Student: How does an antibody grip a site where greasy and aromatic side chains lie among charges and the polar backbone of loops? Covering polar groups strips away their water, so they need new partners. Our target is a RelE/ParE family toxin from a type II toxin-antitoxin system of Frankiaceae.

Target sequence: MPTYAATVRFYADYRRLRPEQRAAFDRARKLFFQGLTEGRFHPSLRVKSFKSKPGMWELTWAPDGRALWSYGPPQPGHGSDPHVIWARVGSHDIFRD

Starting antibody Fv: VH: QVQLVQSGAEVKKPGASVKVSCKASGYDIEYDLIHWVRQAPGQGLEWMGRIFLPIGNTKYAPRLQDRVTMTRDTSTSTVYMELSSLRSEDTAVYYCARTSMDMDLNDFVWGQGTTVTVSS VL: DVVMTQSPLSLPVTLGQPASISCKSSQSLLDDFGINWLNWFQQRPGQSPRRLIYKASNRDSGVPDRFSGSGSGTDFTLKISRVEAEDVGVYYCMQDIGALRTFGQGTRLEIK

Tutor: All the structures and outcomes here are model predictions, untested by experiment. H: and L: mark the antibody's heavy and light chains, and unprefixed residues belong to the target. Numbering runs sequentially along each chain, without an antibody scheme. Each candidate is made from, and compared with, the best design so far, the template.

Student: What does H:p.Arg50Phe/L:p.Arg101Met do?

Tutor: It is predicted to bind worse. Positive charges in CDR-H2 and CDR-L3 give way to hydrophobic side chains, but neither design has a reliable placement on the toxin, so contacts cannot explain the result.

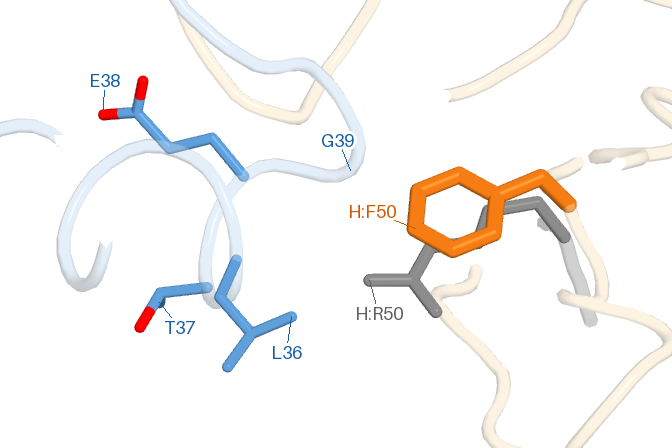
H:p.Arg50Phe with target Leu36 to Gly39, showing the old side chain in gray, the new in orange and target residues in blue. Only one of the repeated predictions is pictured each time, with dashes for its possible hydrogen bonds; the text counts only contacts that most of the models share.

Student: And H:p.Tyr31Trp/H:p.Asp102Trp?

Tutor: Predicted binding is weaker. CDR-H1 and CDR-H3 each receive a bulky indole ring, but the binding geometry is uncertain and their effects cannot be separated.

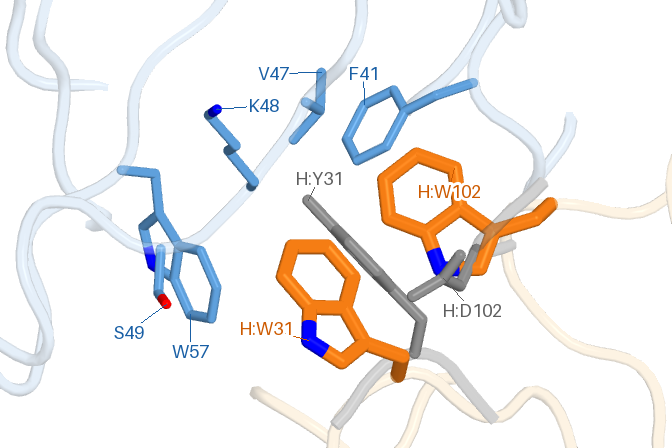
H:p.Tyr31Trp/H:p.Asp102Trp with target Phe41, Lys48 and Trp57, the old binder overlaid on the new pose.

Student: What about L:p.Trp37Asn in CDR-L1?

Tutor: Predicted affinity decreases. A small amide offers less surface than tryptophan, which may matter, though no dependable structure supports that guess.

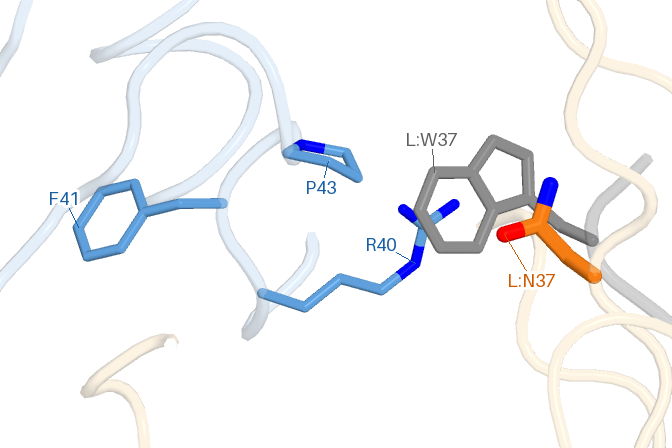
L:p.Trp37Asn with target Arg40, Phe41 and Pro43.

Student: How does H:p.Asn57Ile fare?

Tutor: This CDR-H2 swap is predicted to be harmful. Isoleucine's side chain cannot hydrogen-bond, but whether it loses a partner here is unknown.

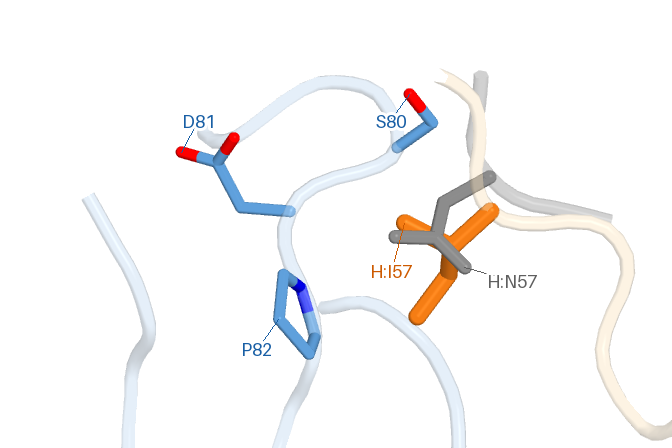
H:p.Asn57Ile with target Ser80, Asp81 and Pro82.

Student: And H:p.Tyr31Phe/L:p.Trp37Asp?

Tutor: The candidate is predicted to bind worse. CDR-H1 loses a hydroxyl and CDR-L1 trades a ring for an acid, in a complex too uncertain to interpret.

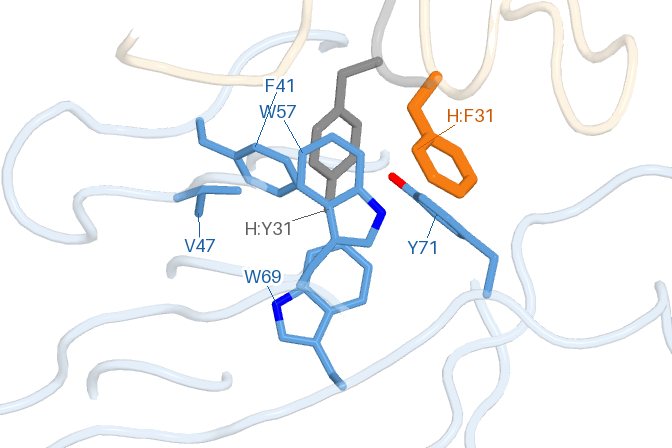
H:p.Tyr31Phe with target Trp57, Trp69 and Tyr71.

Student: What comes of L:p.Ala99Asn?

Tutor: Weaker predicted binding. CDR-L3 gains a larger, polar side chain, with no trustworthy contacts to supply a reason.

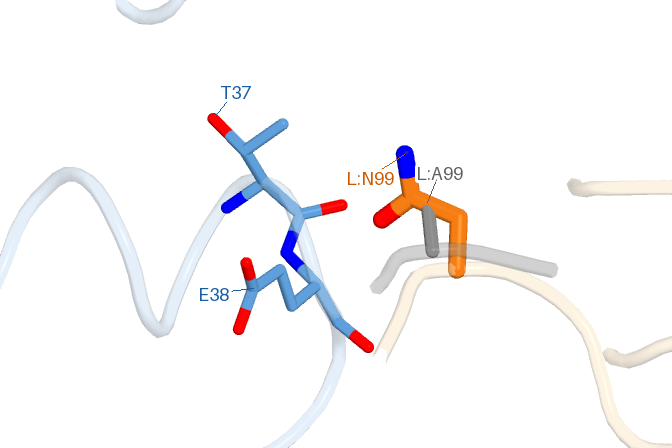
L:p.Ala99Asn with target Thr37 and Glu38.

Student: How about L:p.Ile35Gln?

Tutor: Predicted affinity decreases. A flexible amide replaces a branched hydrocarbon in CDR-L1, and how either meets the toxin is unresolved.

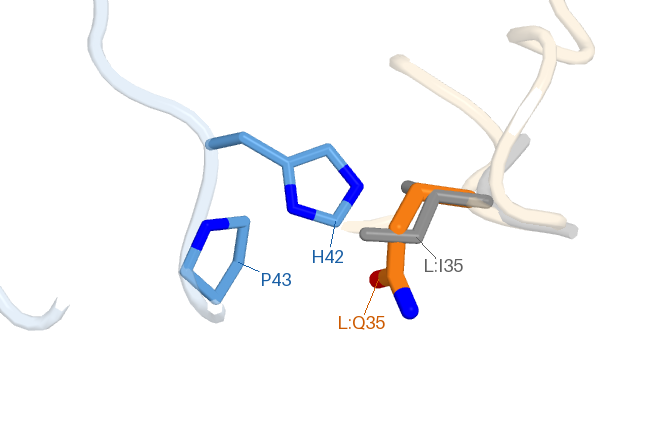
L:p.Ile35Gln with target His42 and Pro43.

Student: What does H:p.Ile55Asp do?

Tutor: It is predicted to be harmful, so the starting design is still the template. Burying a charge in CDR-H2 could be costly, but without a settled pose that is conjecture.

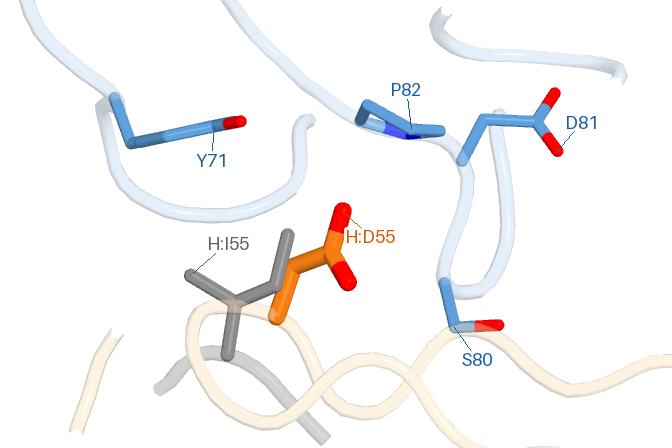
H:p.Ile55Asp with target Tyr71, Asp81 and Pro82.

Student: And H:p.Phe52Tyr?

Tutor: This candidate is predicted to bind better and becomes the template. The antibody now adopts a credible pose, with H:Tyr52 of CDR-H2 lying against Tyr71 and hydrogen-bonding to it. The added hydroxyl plausibly helps define an orientation, since hydrogen bonds are more directional than greasy contacts.

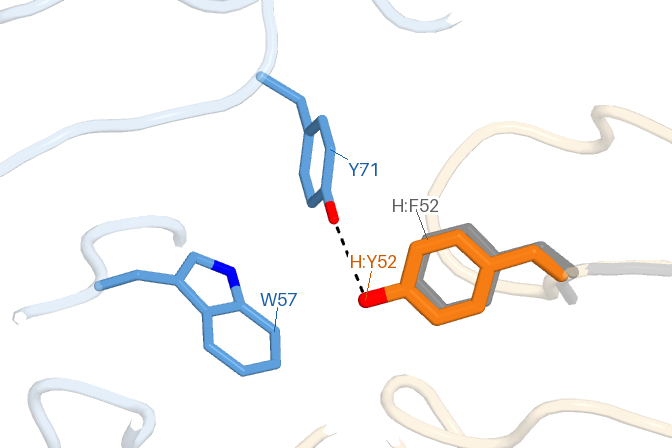
H:p.Phe52Tyr with target Trp57 and Tyr71.

Student: What about H:p.Ile55Val/H:p.Met103Glu?

Tutor: Predicted binding is about the same, and the template stays. H:Val55 touches Tyr71 and Pro82 just as isoleucine does. In CDR-H3, H:Glu103 keeps methionine's backbone bond to Val47 and its contact with Arg46, but touches Pro43 instead of Lys48. H:Asp104 gains a salt bridge to Lys48, while H:Met101 leaves Leu36 and H:Asp102 leaves Trp57. The gains and losses may cancel.

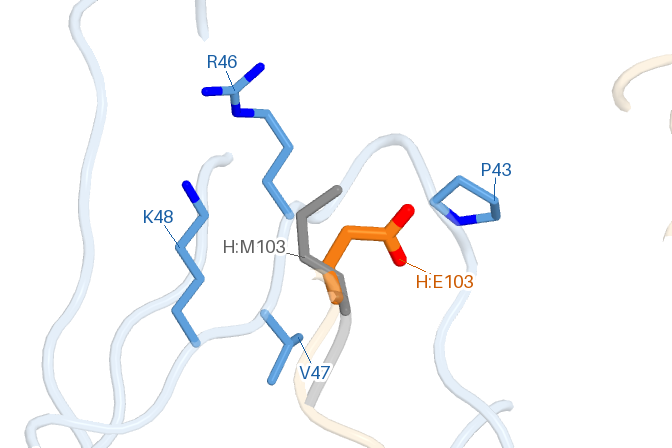
H:p.Met103Glu with target Pro43, Arg46, Val47 and Lys48.

Student: And H:p.Met103Gln?

Tutor: Predicted affinity increases, and the swap is kept. Where methionine rests against Arg46 and Lys48, glutamine nestles against Phe41, Arg46 and Val47. It retains the backbone bond to Val47 and adds hydrogen bonds to the main chain of Phe41, His42, Arg46 and Val47. An amide both donates and accepts, which probably suits this loop better than methionine or glutamate, whose side chains offer no donor. Elsewhere, H:Asn57 bonds to Ser80 and H:Asp104 pairs with Lys48.

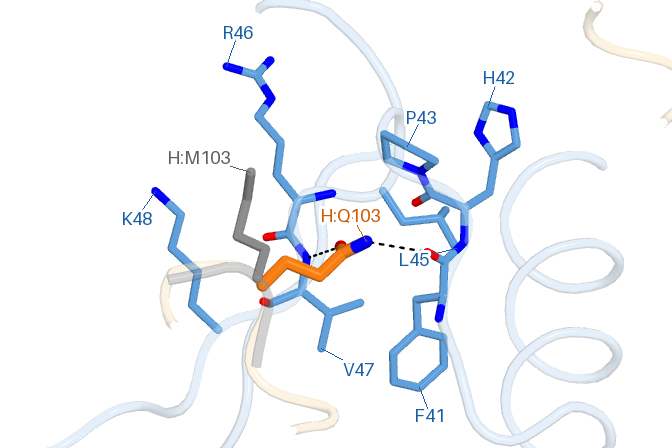
H:p.Met103Gln with target Phe41, His42, Arg46 and Val47.

Student: How does H:p.Asn57Arg fare?

Tutor: It is predicted to bind far worse. Arginine forms a salt bridge with Asp81 and still touches Pro82, but gives up asparagine's packing and hydrogen bonds at Ser80. With isoleucine also unfavorable, the position seems to prefer a compact polar group. A new charge pair need not repay what it displaces.

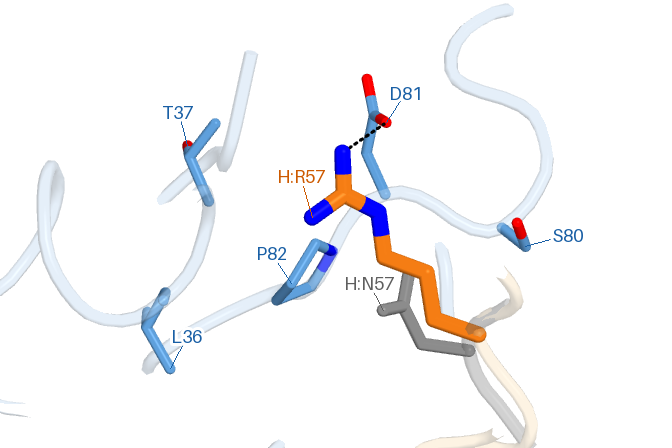
H:p.Asn57Arg with target Ser80, Asp81 and Pro82.

Student: What does L:p.Phe33Leu do?

Tutor: It is predicted to be helpful and joins the template. Both side chains reach from CDR-L1 to Leu31 and His42, so the contacts do not explain the gain. Leucine may simply fit more comfortably.

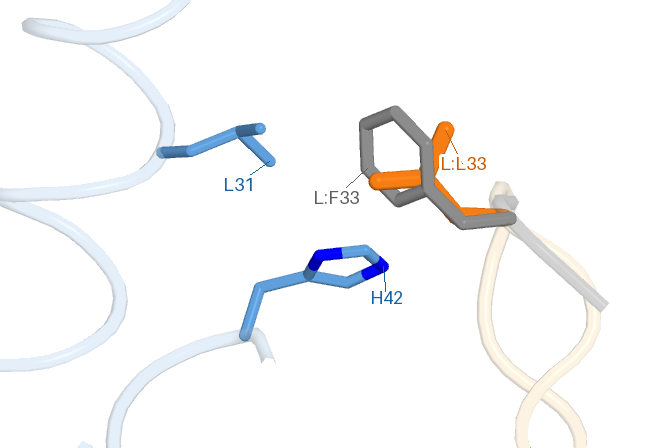
L:p.Phe33Leu with target Leu31 and His42.

Student: And L:p.Trp37Asp/L:p.Gly98His?

Tutor: Predicted binding is much weaker. Tryptophan's packing against Arg40 becomes a salt bridge. In CDR-L3, glycine grazes Glu38 and Arg40, and histidine only Glu38. L:Ala99 and L:Arg101 gain hydrogen bonds to Glu38 and Gly39 respectively, but H:Asn57 loses its bonds to Ser80 and H:Met101 leaves Leu36. Every candidate lacking L:Trp37 fares worse, suggesting that the ring matters, though histidine may share the blame here.

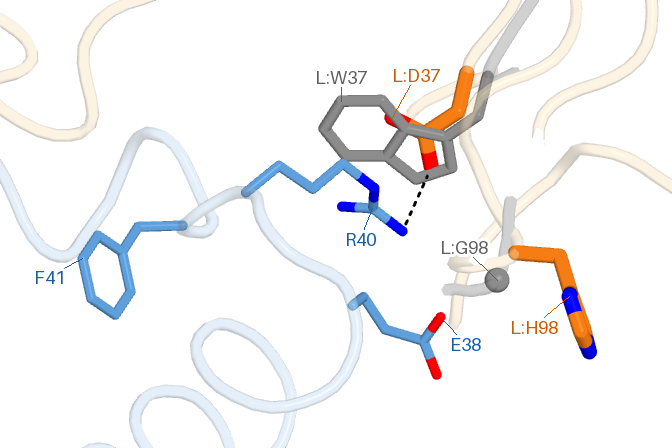
L:p.Trp37Asp/L:p.Gly98His with target Glu38, Arg40 and Phe41.

Student: What about H:p.Ile55Pro/L:p.Ile35Pro?

Tutor: The pair is predicted to be harmless but no real advance, and is not kept. H:Pro55 holds Pro82 and lets go of Tyr71, while L:Pro35 preserves the contacts with His42 and Pro43. Other shifts may balance: H:Tyr31 reaches Tyr71 and H:Arg50 bonds to Thr37, for example, while H:Met101 loses Leu36 and Arg40.

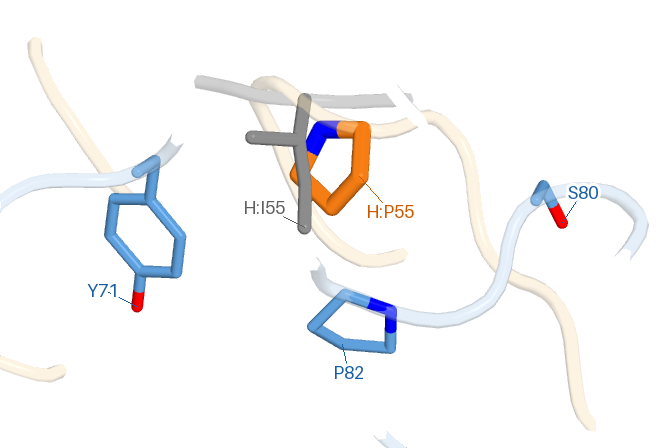
H:p.Ile55Pro with target Tyr71, Ser80 and Pro82.

Student: And H:p.Ile55Tyr/L:p.Ile35Val?

Tutor: Predicted binding is stronger, and both swaps carry forward. H:Tyr55 keeps isoleucine's contacts with Tyr71 and Pro82, extends to Pro74, and hydrogen-bonds to the backbone of Gly72 and His83. The shorter L:Val35 retains Pro43 but releases His42, which now bonds to L:Asp31. H:Tyr31 gains Tyr71 and H:Arg50 bonds to Thr37, while bonds from H:Asn57 to Ser80 and H:Asp102 to Ser49 disappear. Tyrosine's polar-tipped ring is an attractive explanation, but neither swap appears alone.

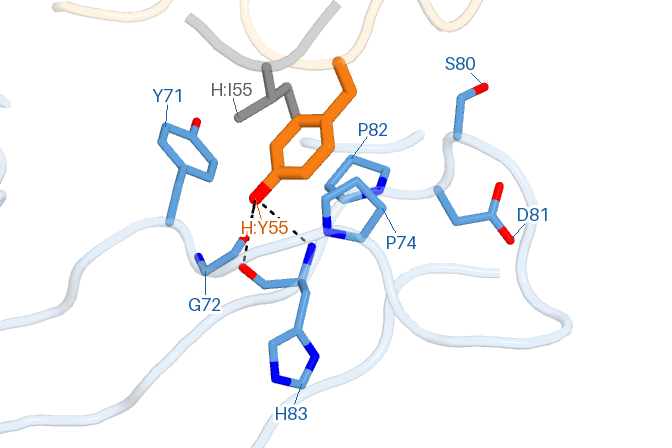
H:p.Ile55Tyr with target Tyr71, Gly72, Pro74, Pro82 and His83.

Student: What comes of H:p.Gln103Met?

Tutor: Predicted affinity decreases, so glutamine stays. Methionine keeps the Arg46 contact and the backbone bond to Val47, but loses the amide's hydrogen bonds and the packing against Phe41 and Val47. This reversal supports the idea that the amide matters in the present template too.

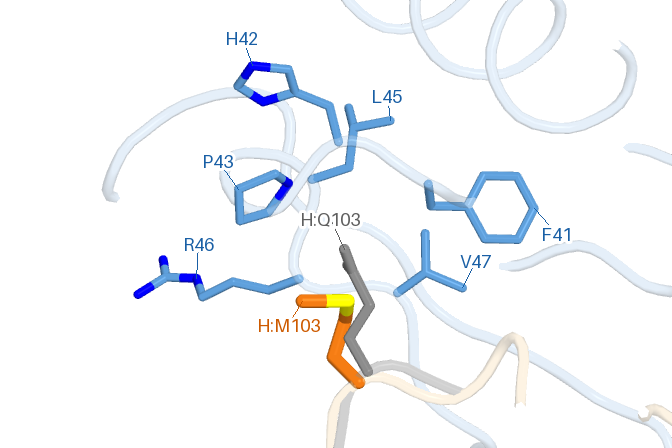
H:p.Gln103Met with target Phe41, His42, Arg46 and Val47.

Student: How about H:p.Pro54Leu/L:p.Ile97Phe?

Tutor: The candidate is predicted to bind better and becomes the template. In CDR-H2, proline has no lasting contact, whereas H:Leu54 leans on Tyr71. H:Tyr52 leaves Tyr71 and bonds to the backbone of Leu36. In CDR-L3, L:Phe97 only brushes Arg40, losing the hydrogen bond made by isoleucine's backbone. The rearranged heavy-chain contacts may supply the gain, but the two swaps cannot be separated.

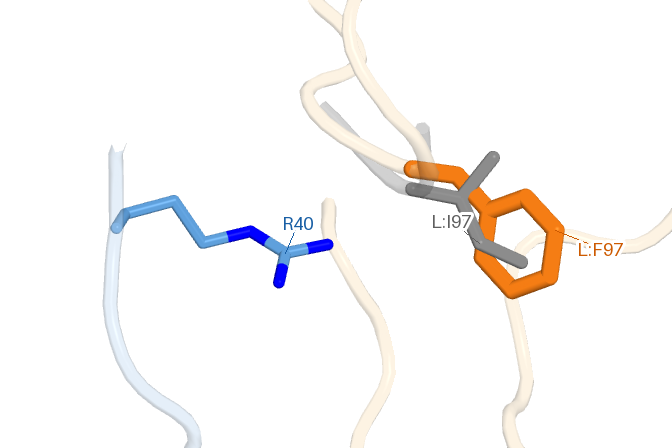
L:p.Ile97Phe with target Arg40.

Student: Which design is best overall?

Tutor: That template, which is predicted to bind far better than the start, with a confidently modelled interface. It carries H:p.Phe52Tyr/H:p.Pro54Leu/H:p.Ile55Tyr/H:p.Met103Gln and L:p.Phe33Leu/L:p.Ile35Val/L:p.Ile97Phe.

Its sequence: VH: QVQLVQSGAEVKKPGASVKVSCKASGYDIEYDLIHWVRQAPGQGLEWMGRIYLLYGNTKYAPRLQDRVTMTRDTSTSTVYMELSSLRSEDTAVYYCARTSMDQDLNDFVWGQGTTVTVSS VL: DVVMTQSPLSLPVTLGQPASISCKSSQSLLDDLGVNWLNWFQQRPGQSPRRLIYKASNRDSGVPDRFSGSGSGTDFTLKISRVEAEDVGVYYCMQDFGALRTFGQGTRLEIK

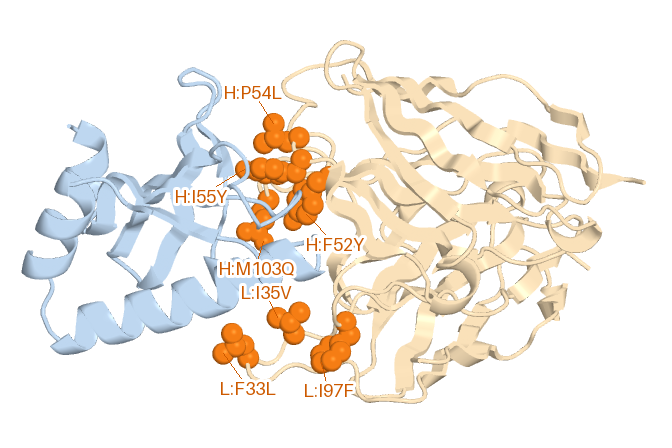
The whole final complex, with the target pale blue, the binder pale orange and side chains that differ from the start as orange spheres.

Student: So what does this target want from a binder?

Tutor: The predictions favor side chains that pack while hydrogen-bonding to the toxin's backbone. The clearest case is the amide of H:Gln103, in the stretch from Phe41 to Val47. Around it, hydrophobic H:Met101 covers Leu36 and Phe41, H:Asp102 meets Ser49 and Trp57, and H:Asp104 pairs with Lys48.

In CDR-H2, they favor hydroxyl-bearing rings at H:Tyr52 and H:Tyr55, hydrophobic H:Leu54 against Tyr71, and compact, polar H:Asn57 beside Ser80 and Asp81, though the support for H:Leu54 and H:Tyr55 comes from paired swaps. In CDR-L1, they favor modest aliphatic groups, L:Leu33 and, less certainly, L:Val35, around His42 and Pro43, with the broad ring of L:Trp37 against Arg40.

They argue against removing that ring, replacing H:Asn57 with a greasy or long charged residue, or putting aspartate where H:Tyr55 sits. Be especially wary of trading packing and hydrogen bonds for a salt bridge, since the largest predicted losses both involve such an exchange.